Client: The target is a DNA-binding protein from Pseudomonadaceae, with this sequence: MGELMKKSPIGRERVGITDAARLLRVSVTELKDAIRQGKPVHGVQLPKAILIGAHYQFWLDELMAMELHQR

The starting nanobody is: QVQLQQSGGGLVQAGGSLRLSCAASGRTDSIQTVGWFRQAPGKEREFVGGILWAIGYTTYADSVRGRFTISRDDAKATVYLQMNSLKPEDTAVYYCATSRRLKVDESPSGYGIWGQGTQVTVSS

Predicted starting complex, target first:
Amino acid sequence: MGELMKKSPIGRERVGITDAARLLRVSVTELKDAIRQGKPVHGVQLPKAILIGAHYQFWLDELMAMELHQR
Amino acid sequence: QVQLQQSGGGLVQAGGSLRLSCAASGRTDSIQTVGWFRQAPGKEREFVGGILWAIGYTTYADSVRGRFTISRDDAKATVYLQMNSLKPEDTAVYYCATSRRLKVDESPSGYGIWGQGTQVTVSS
Repeated sequence: MGELMKKSPIGRERVGITDAARLLRVSVTELKDAIRQGKPVHGVQLPKAILIGAHYQFWLDELMAMELHQR
Repeated sequence: QVQLQQSGGGLVQAGGSLRLSCAASGRTDSIQTVGWFRQAPGKEREFVGGILWAIGYTTYADSVRGRFTISRDDAKATVYLQMNSLKPEDTAVYYCATSRRLKVDESPSGYGIWGQGTQVTVSS
């Protein structure tokens, strides 16, 4: 594996609210509420949501860096 | 609480194709990532590719990119590794592994549950 930047992967991708909610295993409504209120999801702080118009997005690599554990 | 059952290996001539299956049972709702690894004799287990289950995002090692494809069947809780254009250097025991982490880790240590392994042999 090449190491360009350990902190900044090349070719970053964003996902919209629906894919983010599926990845985090919460409803879209729950995720939007958590974003607006600054609340964690499954006890883990969300990365900063990107607001473009009326639509929330997240960097995929930041969602993947969350340390979620399912029981 | 998750068990992985692998199938689909075998012997194939160079240039051929195989599809490996990794069927999960038990608490499959806990699976966040599935990784595929391979281990040739005398070598360490190396990353082949992986998938984020919920959204189908895949990533691959450079050595297999464009030749191997990972897919999933949610209803069967099964992940597939489609291997095309096989080369003798693809000969290895192939493993699927699962993690509850969202990260598709390229290190075997990132995975808690492992399948039993499937031999793939590619002859010249």

Consultant: The structures and binding outcomes here are all computed predictions, not measurements.

Client: Is I55->E in the binder something I'd regret ordering?

Consultant: Probably; predicted binding gets worse. I55, in CDR2, rests against the target's helical residues D19, R22 and L23, whereas the glutamate mutant cannot be placed with confidence. Putting a negative charge beside target D19 and L23 may be the trouble, though that is only an inference.

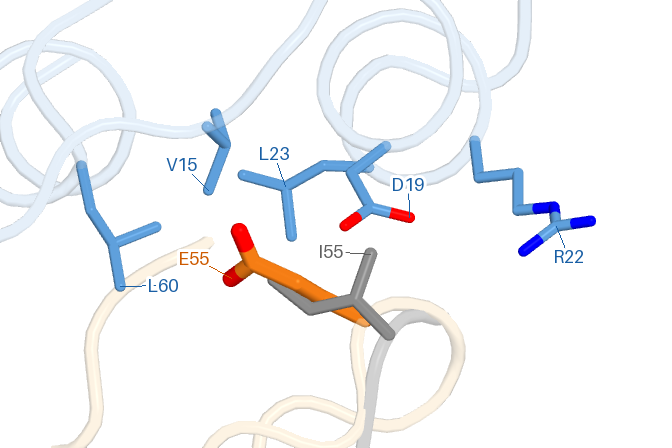
I55->E laid onto the earlier design's pose, with the old side chain gray, the new one orange, and target V15, D19, R22, L23 and L60 blue. Only one of the repeated predictions is pictured each time, with dashes for its possible hydrogen bonds; the text counts only contacts that most of the models share.

Client: Give me a call on V104->L: keep, cut, or indifferent?

Consultant: Keep; modelled binding improves greatly. At this CDR3 position valine lies against target M64, while leucine meets I10 in a target loop. The extra carbon plausibly gives it the reach to cover that hydrophobic side chain. This mutant becomes the incumbent.

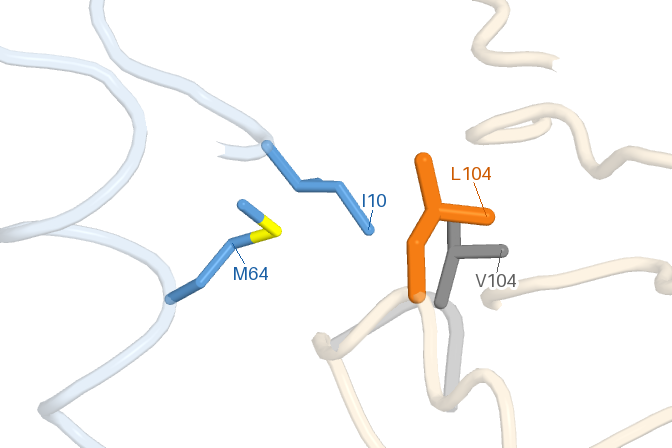
V104->L with target I10 and M64.

Client: Does L52->S bring about stronger binding than the incumbent's?

Consultant: No; predicted binding about matches it, so L52 stays. This CDR2 leucine touches target L23, L60 and M64, while the small serine only grazes L23 and M64. Binder R27, Y57 and R100 lose hydrogen bonds, but CDR3 gains contacts, including a salt bridge from R101 to target E67. The gains may offset the losses.

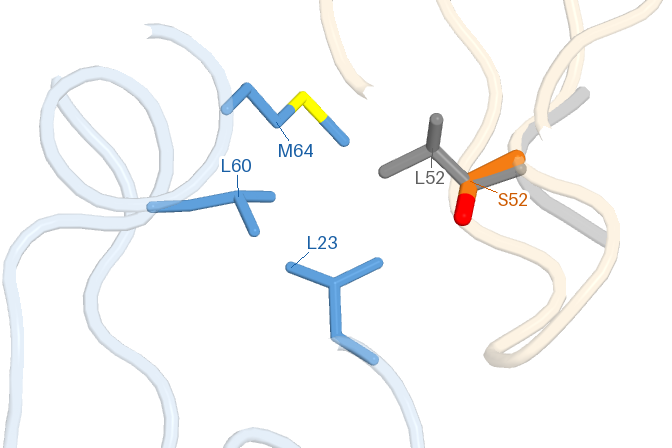
L52->S with target L23, L60 and M64.

Client: If I55->H were adopted, would it be worth keeping?

Consultant: No, computed binding declines sharply. Isoleucine sits against target D19 and L23, and histidine yields no reliable pose. A flat, polar ring is presumably a poor replacement for a branched hydrocarbon against this helix.

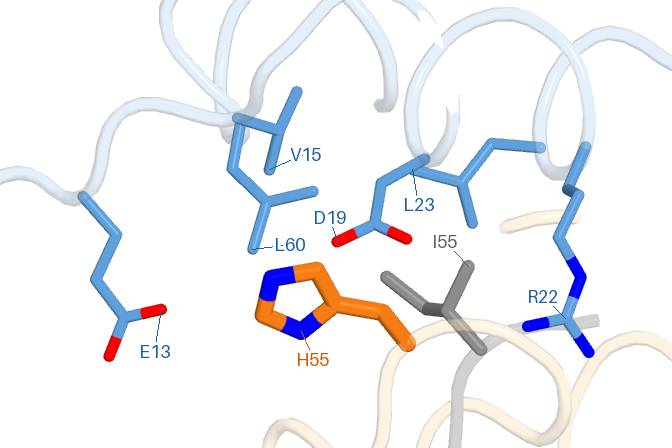
I55->H with target E13, V15, D19, R22, L23 and L60.

Client: Tell me if A54->D compromises binding.

Consultant: It doesn't; it is predicted to strengthen it. In CDR2, alanine touches target R22 and L23. Aspartate keeps the R22 contact and forms a salt bridge with target R25, so a short acidic side chain seems well matched to this arginine-rich spot. D54 joins L104 in the incumbent.

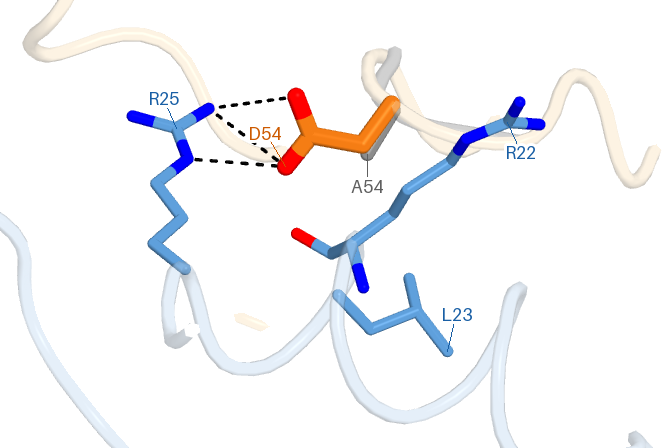
A54->D with target R22, L23 and R25.

Client: Is I31->E likely to strengthen binding?

Consultant: No, it is expected to weaken it badly. I31, in CDR1, hydrogen-bonds through its backbone to target R25, which glutamate hardly reaches. Binder R27 also loses its bond to target R71, and binder L52 leaves target L23. An acid near an arginine does not guarantee a salt bridge; this one may instead shift the loop.

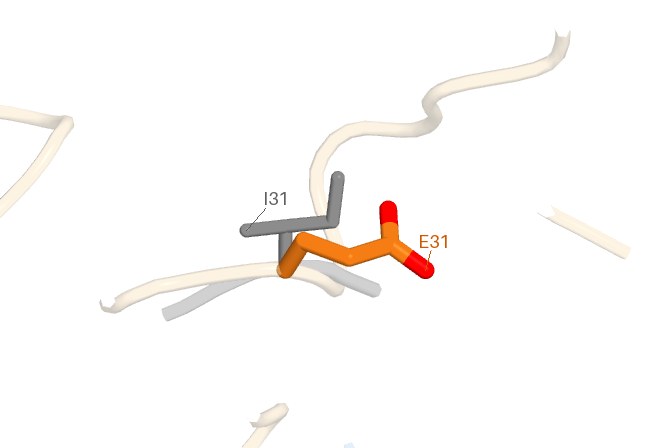
I31->E, with no target residue near enough to be drawn.

Client: Would I regret ordering E106->Q?

Consultant: Probably; modelled binding gets worse. E106, in CDR3, forms a salt bridge with target K7 and leans on target I10. Glutamine, similar in size but uncharged, holds neither. Binder T59 and L104 also come off I10, and binder Y57 loses its hydrogen bond to the backbone of target G11, suggesting that the charge helps secure this whole loop.

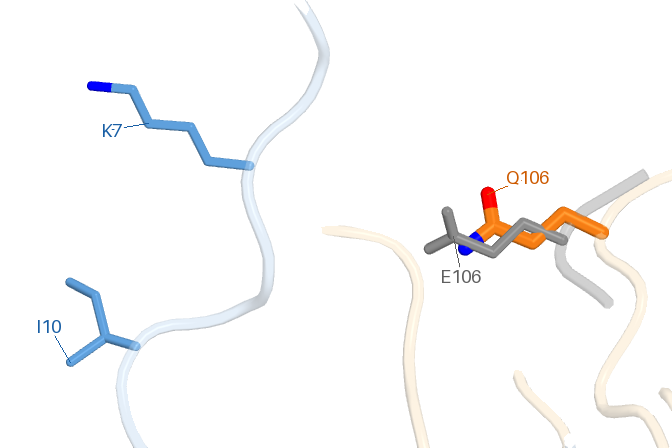
E106->Q with target K7 and I10.

Client: What's your call on R100->L: keep, cut, or indifferent?

Consultant: Cut; predicted binding worsens greatly. R100, in CDR3, lies along target Q70, their backbones hydrogen-bonded. Leucine makes no lasting contact, binder E106 loses target K7 and I10, and binder T59 loses I10 too. Replacing a long, charged side chain with a hydrophobic one may change how CDR3 sits.

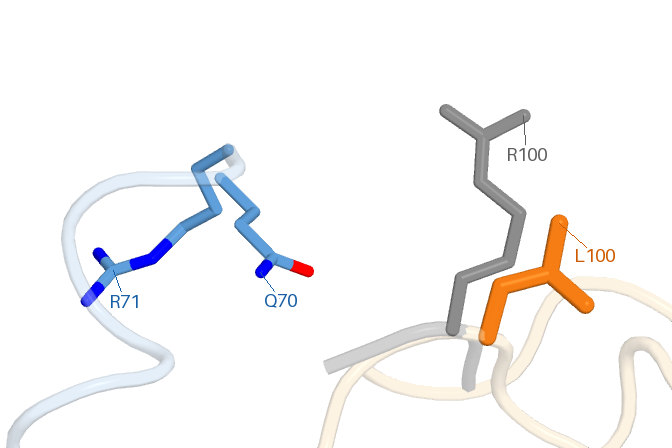
R100->L with target Q70 and R71.

Client: Does L104->T give stronger binding than the incumbent has?

Consultant: No, computed binding weakens a great deal. Threonine touches target M64 instead of I10, as the original valine did. Binder T59 and E106 lose I10 as well, and the bond from binder Y57 to target G11 disappears. Threonine is probably too short to support those contacts.

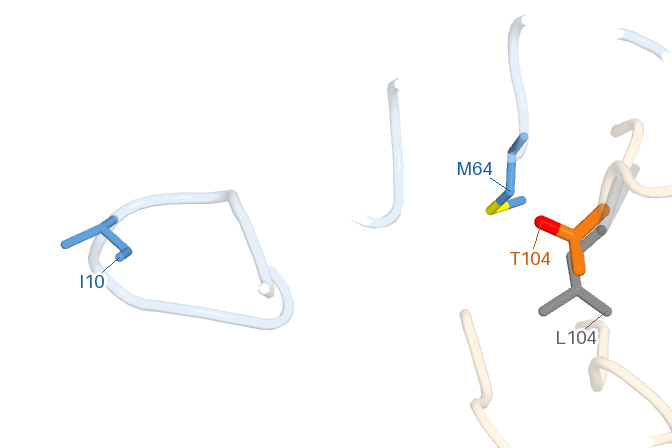
L104->T with target I10 and M64.

Client: Would D54->G be worth keeping for binding purposes?

Consultant: No, predicted binding falls steeply. Aspartate contacts target R22 and pairs with target R25, while glycine merely brushes R22. The lost salt bridge is the likeliest cause, and glycine's flexibility could also loosen CDR2.

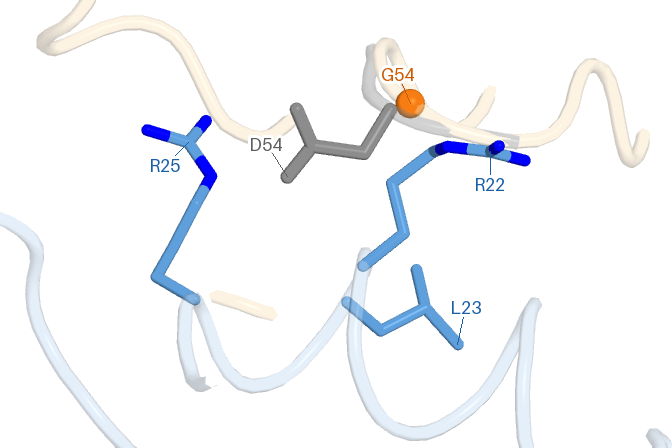
D54->G with target R22, L23 and R25.

Client: Tell me if R27->L/T59->A/E106->A compromises binding.

Consultant: Yes, modelled binding is severely compromised. R27 in CDR1 gives up its hydrogen bond to the backbone of target R71, T59 in CDR2 its contact with target I10, and E106 its hold on target K7 and I10. None of the replacements finds a steady partner. The E106->Q result makes position 106 a suspect, but this mutant cannot apportion the blame.

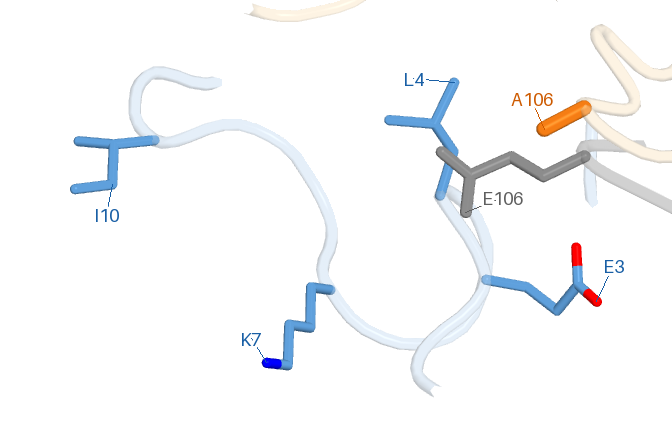
E106->A with target E3, L4, K7 and I10.

Client: Is L102->F likely to improve binding?

Consultant: No, the prediction is much weaker binding. L102, in CDR3, nestles against target L23 and M64 and shares a backbone hydrogen bond with target L68. Phenylalanine touches target L23, L63, M64 and L68 but loses that bond. Binder R27 and Y57 lose theirs too, and binder L52 leaves L23. The larger ring may wedge the surfaces apart, so touching more residues need not mean a better fit.

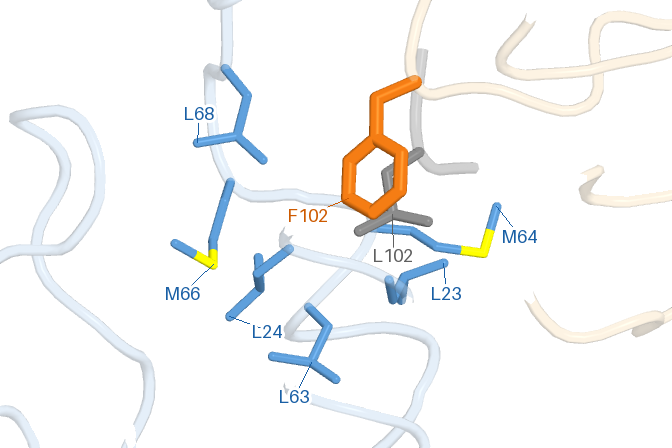
L102->F with target L23, L24, L63, M64, M66 and L68.

Client: Is I55->W an order I'd regret, binding-wise?

Consultant: Probably; predicted binding gets far worse. Isoleucine fits against target D19 and L23, but the tryptophan mutant has no trustworthy pose from which to read contacts. Its large ring system may simply not fit there.

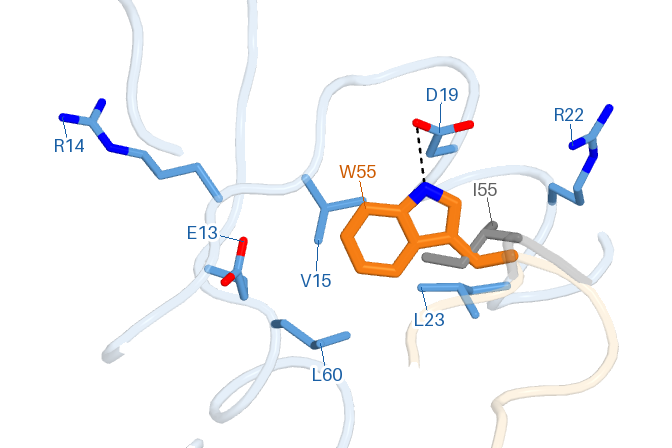
I55->W with target E13, R14, V15, D19, R22, L23 and L60.

Client: Keep, cut, or indifferent on L104->V?

Consultant: Cut; computed binding worsens sharply. Restoring valine exchanges the contact with target I10 for a glancing one with target M64. As with threonine, binder T59 and E106 lose I10, and binder Y57 loses its bond to target G11. Since valine is nonpolar, the shared problem appears to be length or shape more than polarity.

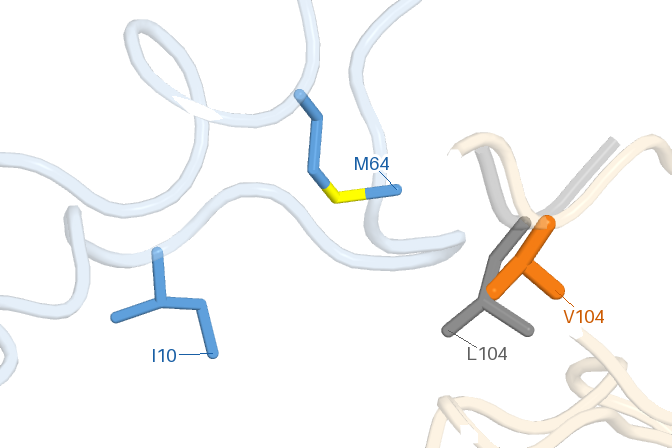
L104->V with target I10 and M64.

Client: Does Q32->R bring about stronger binding than the incumbent's?

Consultant: Yes, stronger binding is predicted, and R32 is carried forward. In CDR1, glutamine touches target Q70; arginine instead hydrogen-bonds to the backbone of target L23 and lies against target R25. Those contacts apparently outweigh having two positive charges close together. Elsewhere, binder D54 shifts its packing from target R22 to R25 and binder I55 gains target L60, while binder R27 and L52 lose target R71 and L23, respectively.

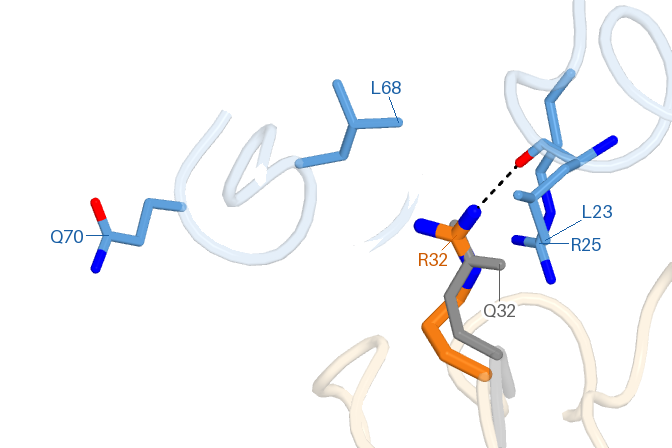
Q32->R with target L23, R25, L68 and Q70.

Client: If L52->Q/T59->H/R100->K were adopted, would it be worth keeping?

Consultant: Yes, modelled binding improves, and all three enter the incumbent. Q52 touches target L23, where leucine touched target L60 and M64. H59 keeps threonine's contact with target I10 and adds target S8. K100 has no stable partner, but R100 by now only skims target H69. Binder L102 and E106 gain packing against target L68 and I10, respectively, and binder K103 gains a backbone bond with target M64. Binder D54 loses its packing against target R25 but keeps the salt bridge. No single substitution can be given the credit.

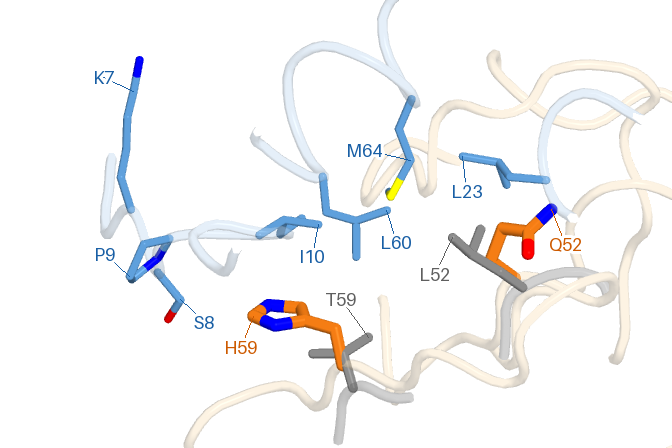
L52->Q/T59->H with target K7, S8, P9, I10, L23, L60 and M64.

Client: Tell me whether I31->P compromises binding.

Consultant: Yes, predicted binding suffers. The backbone hydrogen bond from I31 to target R25 gives way to a faint touch, and binder D29 loses its own backbone bond to R25. Binder D54 regains target R22, evidently without making up the difference. Proline's ring restricts the backbone and may bend CDR1 out of position.

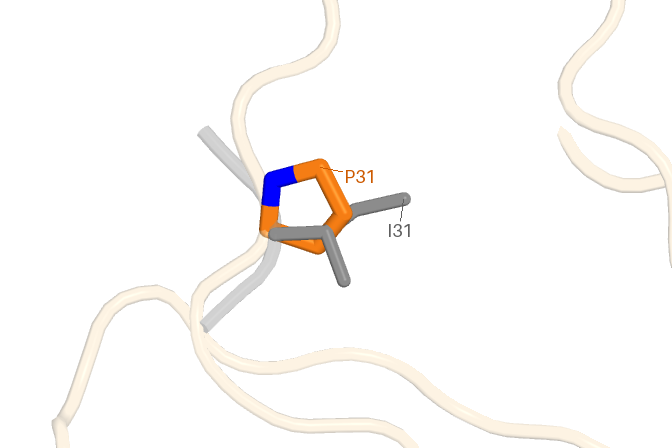
I31->P, with no target residue close enough to show.

Client: Is D54->W likely to strengthen binding?

Consultant: No, it is expected to weaken it greatly. Tryptophan lies against target R25 and makes a backbone hydrogen bond to target R22, but the salt bridge is gone. Binder I31 loses its bond to R25, and binder R32 its bond to target L23. The aspartate's charge may be what lets binder R32 sit so near target R25, although the ring's bulk could also displace CDR1.

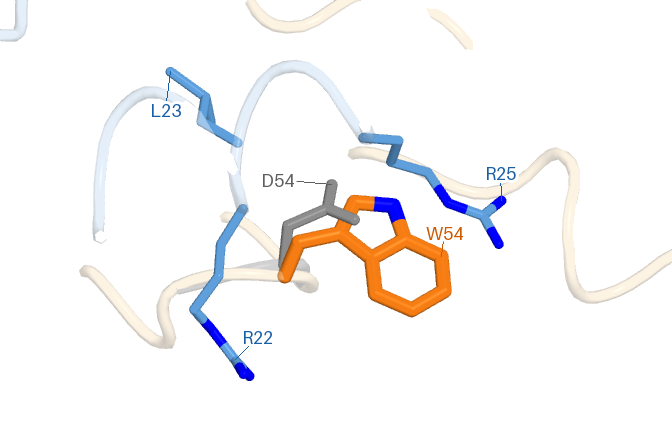
D54->W with target R22, L23 and R25.

Client: Is I55->L something I'd regret ordering?

Consultant: Probably; computed binding gets worse. Leucine keeps the contacts with target D19, R22 and L23 but misses target L60. Binder Y57 also lets go of target G11, and binder H59 of target S8. The two side chains are isomers, so the position of the branch seems to matter here.

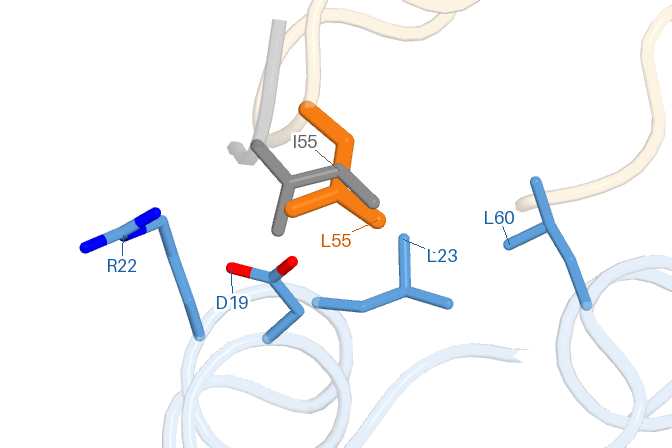
I55->L with target D19, R22, L23 and L60.

Client: Which design comes out best overall?

Consultant: The one carrying Q32->R/L52->Q/A54->D/T59->H/R100->K/V104->L. It is predicted to bind far better than the starting nanobody, and its interface is modelled with confidence. Its sequence is: QVQLQQSGGGLVQAGGSLRLSCAASGRTDSIRTVGWFRQAPGKEREFVGGIQWDIGYTHYADSVRGRFTISRDDAKATVYLQMNSLKPEDTAVYYCATSKRLKLDESPSGYGIWGQGTQVTVSS

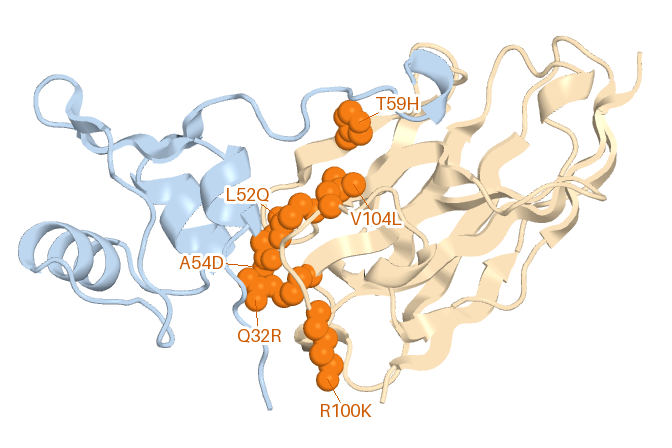
The whole final complex, with the target pale blue, the binder pale orange and the side chains that differ from the start as orange spheres.

Client: What does this target want from a binder?

Consultant: The predictions favor closely fitting aliphatic side chains on the hydrophobic patch formed by target L23, L60, M64 and L68. That means isoleucine at binder position 55, where even leucine falls short, and leucine at 102. Binder position 52 is more forgiving and accepts polar residues.

Around target R25, they favor a binder with aspartate at 54 for the salt bridge, arginine at 32 to reach the backbone of target L23, and isoleucine retained at 31, preserving the CDR1 backbone bonds.

Along the target loop from K7 to G11, they favor binder L104 and E106, with binder Y57 and H59 adding contacts. L104 has no steady contact in the final model, so its case rests on the earlier comparisons. At binder position 100 the better designs have arginine or lysine, though K100, like H59 and Q52, is supported only as part of a combination.

In the binder, the predictions argue against acidic or aromatic residues at 55, phenylalanine at 102, short branched residues at 104, leucine at 100, glutamate or proline at 31, and removing the negative charge at 54 or 106.